Substitutions in a minibinder against adenylyl-sulfate kinase

The target was a bacterial adenylyl-sulfate kinase.

Target sequence: MKHQAHVYWLTGLSDSGKSTMCNMLVNHLRDQGRSIIQLDGDEIRAVVGAVKAHTRDDRLALAMRYSKMCKMLSDQGFDVAIATISLFDEVHQWNRDNLPGYCEIFLDVPLDELRRRDTKGIYQRLERDEITNVAGVDLKVDFPKNPDIRLMYNPTMGETETFLELIRQLKELGMVQ

Starting binder sequence: MKKKKKKKKEKKKENEKNLLHIIDSLKDFGDDSKKAIKFLVKAFHKAGLIDSEVKIDFFQSVT

Structure prediction before any mutation:
């Protein structure tokens, strides 16, 4: 009988730190001897082409493909960690209905802090009219209303402290160790 | 050969079989399936679940 796999779904706006937290989580689990498949929405988009999903419907269709990929892997007993924006109520509901080991981790960072970070230059390029359809600014999103873990932005906490809090909450849920 | 090494080799072969099953499920998804397959093979290798990416590349070239 196949092990019920965990799907660690790290979501948030651009520059929320979801990829960094995902990397840290994967490294942590691998150091404990676990095999974990890592997926990243930005990397998948870079691989499948230069044409970005532009409309909300395009982004939703792409997000559903990520969810279905997670289901294929999970059904085979593989643990998955994914970092993705994919902020749609339909996607979150589908994940809960179809991924038994789903853990929704929302990195809740205010837009003002994201604009200050802007490490990818996304928000600055939007301000200069070089790009459009930035999630949470000129592209409407659905923030998770009842995530399993909500990592609230704390200006006194760096990446390490934020990760330790993630691990603490995952342990409380029985999702790690 | 140690039992531990033999058991680990058998698990990797099982992982390859499961990956091939997933790939077969993806073939019906059109042009994007080829790119998704390449990404999954790399992710499996990075996870230590399979030994090589080369075996899957030939699989794609047939379709």
């Amino acid at each position: 009988m196949k092990h019920q796999a965990h799907v660690y779904w790290l979501t948030g706006l651009s520059d929320s730190g979801k990829s960094t937290m995902c990397n840290m989580l994967v490294n942590h689990l691998r150091d404990q001897g676990r095999s974990i498949i890592q997926l990243d929405g930005d990397e998948i988009r870079a691989v499948v082409g230069a044409v970005k999903a532009h409309t909300r419907d395009d982004r939703l269709a792409l997000a559903m493909r990520y969810s279905k990929m997670c289901k294929m892997l999970s059904d085979q007993g593989f643990d998955v960690a994914i970092a993705t924006i994919s902020l749609f109520d339909e996607v979150h509901q589908w994940n809960r209905d179809n991924l038994p080991g789903y853990c929704e981790i929302f990195l809740d960072v205010p837009l003002d802090e994201l604009r200050r970070r802007d490490t990818k230059g996304i928000y600055q390029r939007l301000e200069r009219d070089e790009i459009t359809n930035v999630a949470g600014v000129d592209l409407k999103v659905d923030f998770p209303k009842n995530p399993d873990i909500r990592l609230m932005y704390n200006p006194t906490m760096g990446e390490t402290e934020t990760f330790l809090e993630l691990i603490r909450q995952l342990k409380e849920l029985g999702m790690v160790q | 050969m140690k039992k531990k090494k033999k058991k680990k080799k058998e698990k990797k072969k099982e992982n390859e079989k499961n990956l091939l099953h997933i790939i077969d499920s993806l073939k019906d998804f059109g042009d994007d399936s080829k790119k998704a397959i390449k990404f999954l093979v790399k992710a499996f290798h990075k996870a230590g679940l399979i030994d090589s990416e080369v075996k899957i590349d030939f699989f794609q070239s047939v379709t």

All complexes were computer models, and the binding outcomes drawn from them were predictions rather than measurements.

The first step made the binder substitution L49→E, and predicted binding was greatly reduced. The leucine, in a loop, had rested against target S35, I37 and F78, whereas the variant could not be placed reliably. A charged carboxylate probably suited this largely nonpolar patch poorly. The starting design was kept.

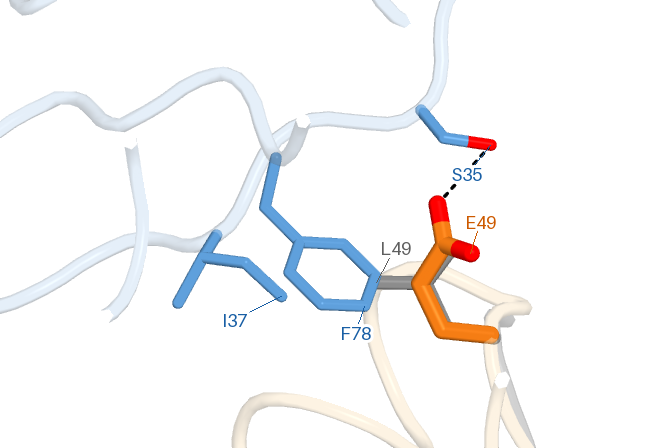
Binder L49→E beside target S35, I37 and F78, with the old side chain gray, the new one orange and target residues blue. Throughout, dashed lines are the polar contacts of just the one model drawn; a bond that most other predictions lack is treated as absent in the text.

The second step combined I22→Y and F39→L, giving lower predicted affinity. I22, in the binder's first helix, had lain against target M72, L73, Q76 and F78. F39, in its second helix, had covered target L39, E43, I44 and V47. The new binding position was uncertain, and either added bulk at 22 or a lost ring at 39 could have been responsible. Neither was retained.

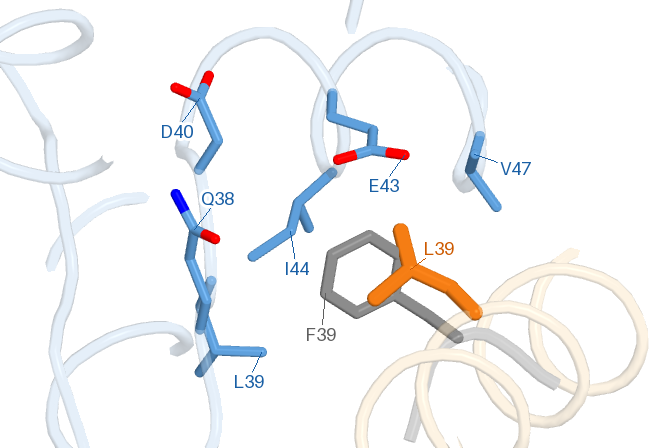
Binder F39→L near target L39, E43, I44 and V47.

With S25→Q, in the first helix, predicted binding was improved. Both residues touched target M72, so the contacts offered no clear explanation, although the longer glutamine may have covered the methionine more fully. This became the best design so far.

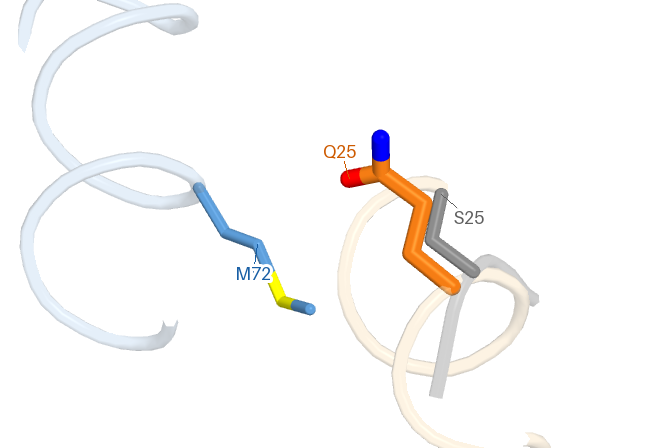
Binder S25→Q beside target M72.

Next came V41→I with L49→E, for which predicted affinity was much lower. Binder V41 had made no consistent contact with the target, and the variant had no dependable placement. Since glutamate at 49 had done similar harm alone, it was the likely cause. Both were dropped.

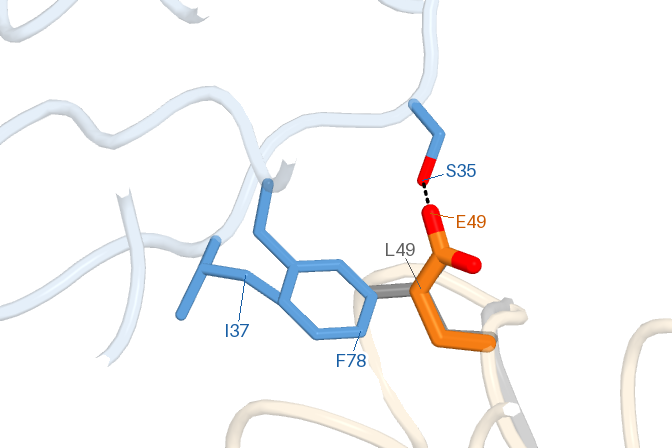
Binder L49→E near target S35, I37 and F78.

The fifth step introduced A36→G, K46→R and L49→F. Predicted binding was sharply reduced, and the model left the binder's position in doubt. Binder A36 and K46 had only grazed target V48 and R30, respectively. Glycine may have loosened the second helix, or phenylalanine may have fitted the leucine's site badly despite being nonpolar. The set was discarded.

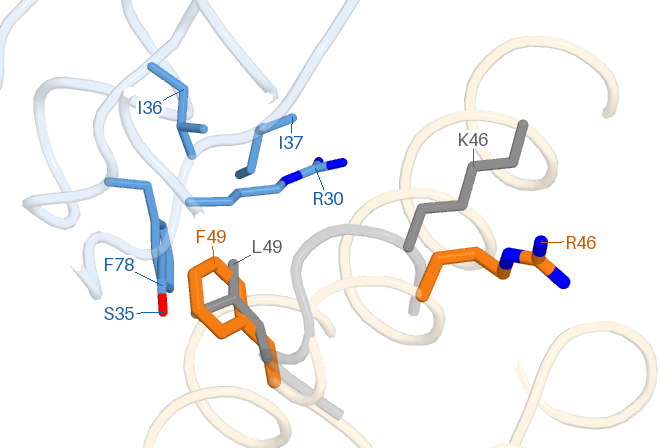
Binder L49→F and K46→R, overlaid on the earlier design's pose, with target R30, S35, I37 and F78.

Pairing L40→I with A47→P in the second helix left predicted binding essentially unchanged. Binder L40 had brushed target L39 and M69, while isoleucine sat against M69. Proline met target R30 instead of the alanine's partner, I37, and binder H21 gained contact with target Q76. These shifts apparently balanced out, and the pair was not adopted.

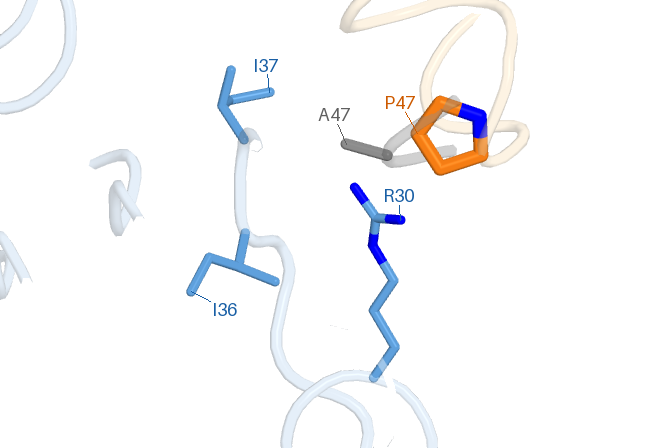
Binder A47→P near target R30, I36 and I37.

For I22→N with D32→W, predicted affinity was lower. Asparagine kept target M72 and hydrogen-bonded to Q76, but gave up L73 and F78. Tryptophan, in the second helix, added target R65 and M69 to the aspartate's contact with V48, while binder F29 lost R65. The new contacts perhaps could not repay the lost nonpolar ones, and the variant was set aside.

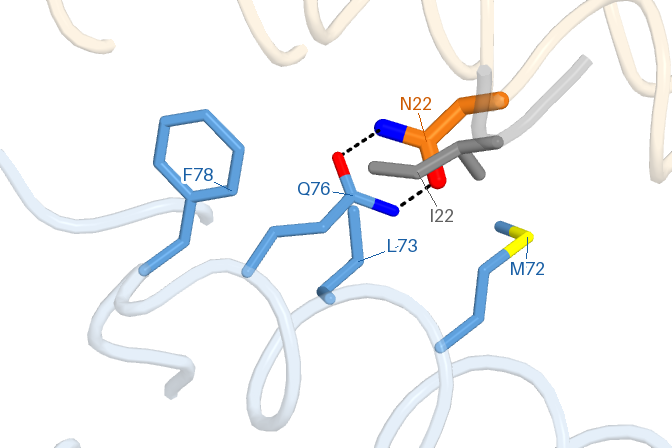
Binder I22→N among target M72, L73, Q76 and F78.

The eighth step made N15→R and I22→M, and predicted binding was strongly reduced. Both original residues had touched target F78 from the first helix, and no trustworthy arrangement emerged without them. Flexible methionine may have been a poor replacement for branched isoleucine, but the arginine could equally have been at fault. Neither was kept.

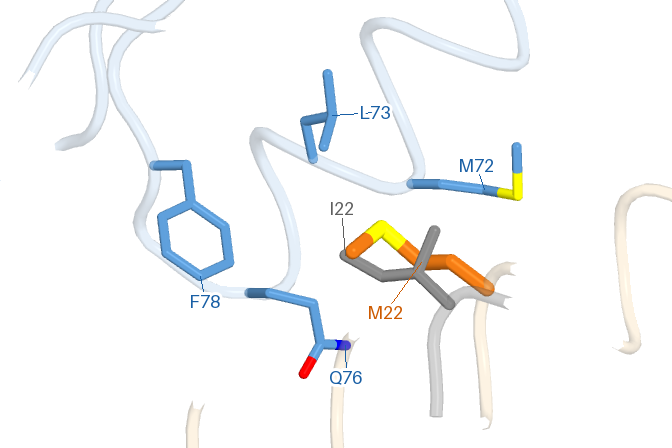
Binder I22→M with target M72, L73, Q76 and F78.

F29→E and F39→Y together gave higher predicted affinity. Glutamate, in the first helix, gave up the phenylalanine's contacts with target R65 and M69 and only skimmed K68 and M72, while binder D31 formed a salt bridge with R65. Tyrosine lay against target E43, I44 and V47 and hydrogen-bonded to E43 and the backbone of D40. A ring bearing a hydroxyl plausibly suited this mixed surface, though its contribution was not isolated. The pair entered the best design so far.

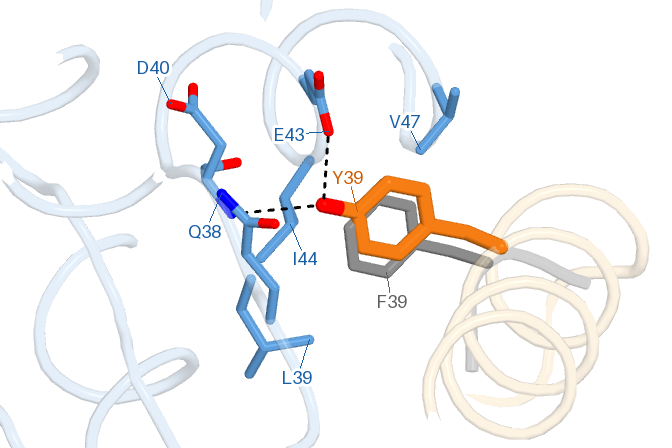
Binder F39→Y beside target D40, E43, I44 and V47.

The tenth step brought Q25→H and A47→S, and predicted binding was reduced. Histidine still touched target M72, and serine kept I37 while adding hydrogen bonds to target R30 and the I36 backbone. However, binder I22 lost M72 and binder D31 lost its salt bridge, which may have outweighed those gains. Both substitutions were rejected.

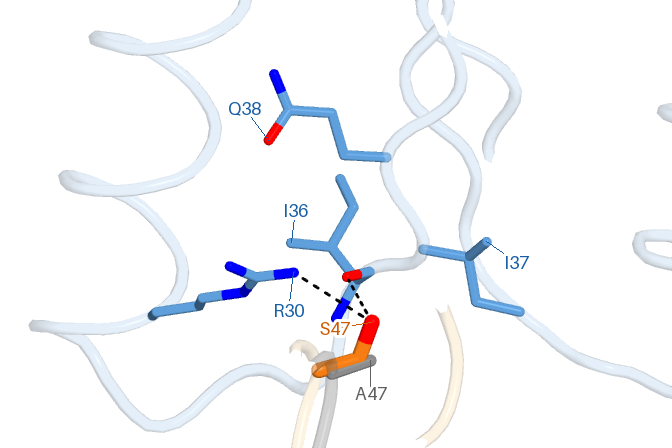
Binder A47→S near target R30, I36 and I37.

With A36→T, L40→G and A47→G, predicted affinity was far lower. The original residues had lightly touched target V48 and L73 and leaned on I37, respectively. The variant could not be positioned with confidence, possibly because the glycines removed nonpolar surface and destabilized the second helix. It went no further.

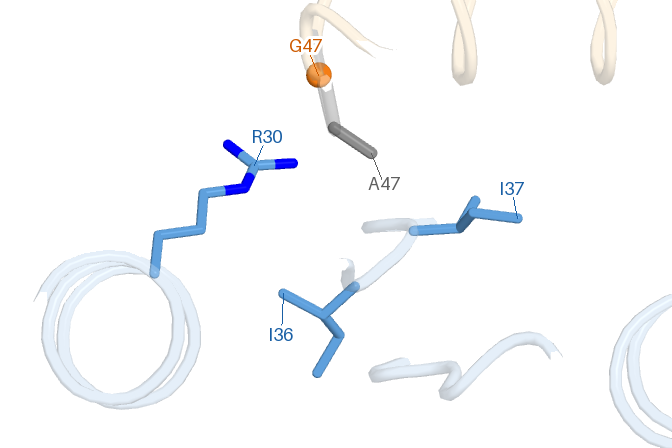
Binder A47→G near target R30, I36 and I37.

N18→L, in the first helix, made little difference to predicted binding. Leucine retained the asparagine's contact with target F78 and added Q76, suggesting that extra nonpolar contact here was worth little. The asparagine stayed.

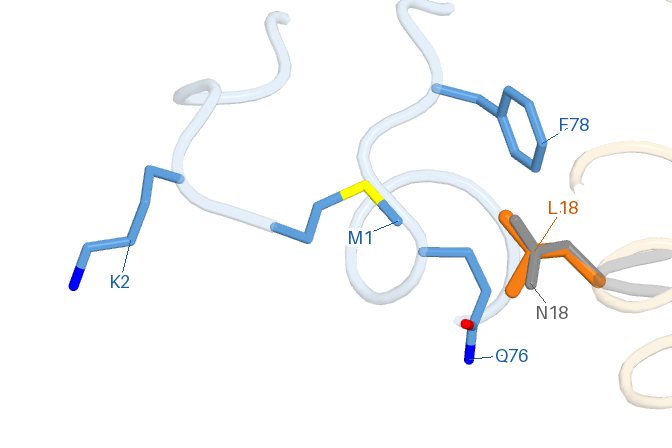
Binder N18→L beside target Q76 and F78.

The thirteenth step combined K35→L, F44→M and L49→R. Predicted binding was greatly reduced, with no reliable placement. Binder K35 had touched target V47, and binder F44 had sat against target I37, L73 and F78. Removing that ring and putting a charge at 49 may have disrupted the nonpolar cluster the two positions shared. None was carried forward.

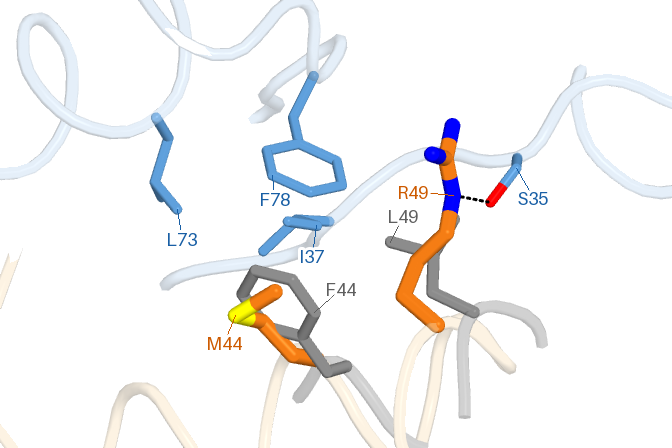
Binder L49→R and F44→M with target S35, I37, L73 and F78.

After I22→H and Q25→Y, predicted affinity was much lower. Histidine kept target M72, L73 and Q76 but lost F78, while tyrosine remained on M72. Binder D32 and Y39 gained contacts with target V48 and L39, respectively, but binder D31 lost its salt bridge. A polar ring may have matched the isoleucine's site poorly, though the contacts did not fully explain so large a drop. The pair was abandoned.

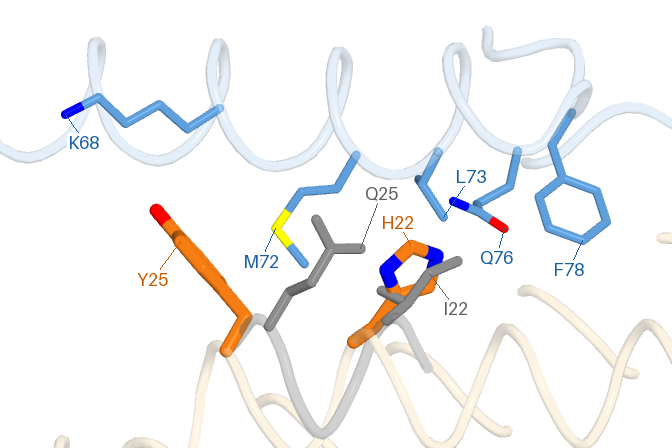
Binder I22→H and Q25→Y near target M72, L73, Q76 and F78.

The fifteenth step made N18→K and E29→W, and predicted binding was improved. Lysine kept target F78, lay along Q76 and hydrogen-bonded to its backbone. Where glutamate had made only glancing contacts, tryptophan settled against target R65 and M69, with a backbone hydrogen bond to R65. Binder D32 took over the R65 salt bridge from D31, and it and binder K35 gained contact with target V48. Either substitution could have supplied the benefit, and both joined the best design so far.

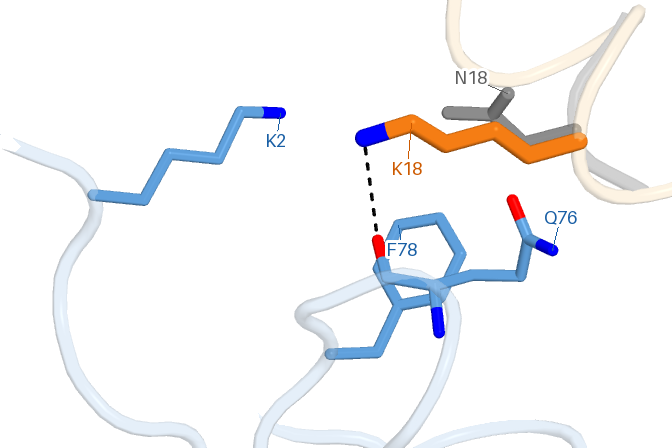
Binder N18→K beside target Q76 and F78.

A47→V with L49→R gave far lower predicted affinity. Valine touched target R30 instead of I37. Arginine kept target S35 and F78 and hydrogen-bonded to the S35 backbone, but it too lost I37, while binder L40 lost target L73. A hydrogen bond was apparently poor compensation for this nonpolar contact, and neither substitution was retained.

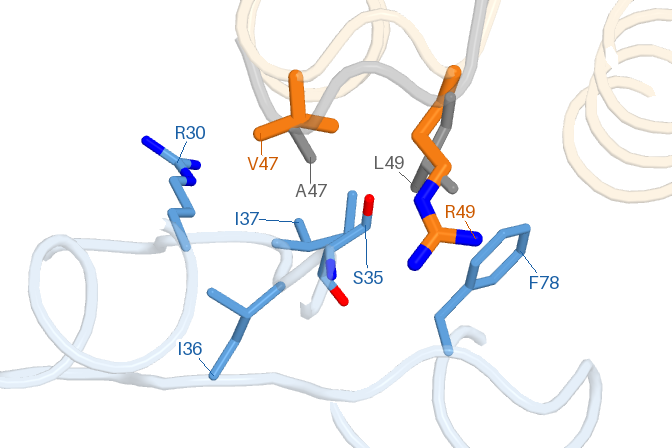
Binder L49→R and A47→V with target R30, S35, I37 and F78.

The seventeenth step introduced H21→K, K35→P and F59→L, and predicted affinity was higher. Position 21 still only grazed target Q76, and position 59, in the third helix, still had no consistent target contact. Proline kept target V47 but lost V48, and binder W29 lost its backbone hydrogen bond. The contacts did not explain the gain, although proline near the start of the second helix might have steadied it. All three were kept.

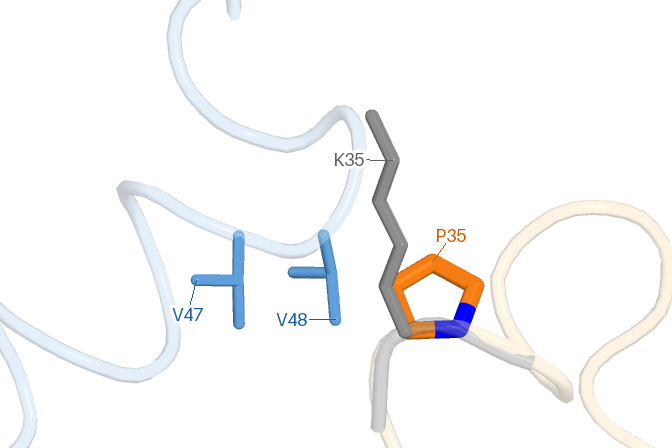
Binder K35→P near target V47 and V48.

This was the best design overall, with a confidently modeled interface and predicted binding greatly improved over the start. It differed from the starting binder by N18→K, H21→K, S25→Q, F29→W, K35→P, F39→Y and F59→L.

Final binder sequence: MKKKKKKKKEKKKENEKKLLKIIDQLKDWGDDSKPAIKYLVKAFHKAGLIDSEVKIDFLQSVT

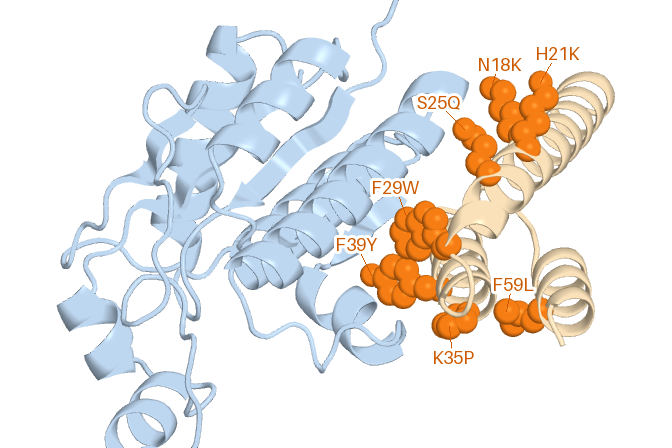
The final complex, with the target pale blue, the binder pale orange and side chains differing from the start as orange spheres.

The predictions favored nonpolar coverage of target I37, M72, L73 and F78, supplied by binder I22, L26, L40, F44, A47 and L49. Leucine at 49 had the most direct support, and every variant replacing I22 also fared worse, although always with another substitution present. Around this core, the models favored glutamine at 25 against target M72 and, as parts of combinations, tyrosine at 39 bonding to target D40 and E43, tryptophan at 29 against target R65 and M69, and lysine at 18 reaching the target Q76 backbone. An aspartate at binder 31 or 32 paired with target R65 in the later improved designs. The predictions argued against charge at 49, combinations placing glycine in the second helix, and trading the core's nonpolar contacts for hydrogen bonds.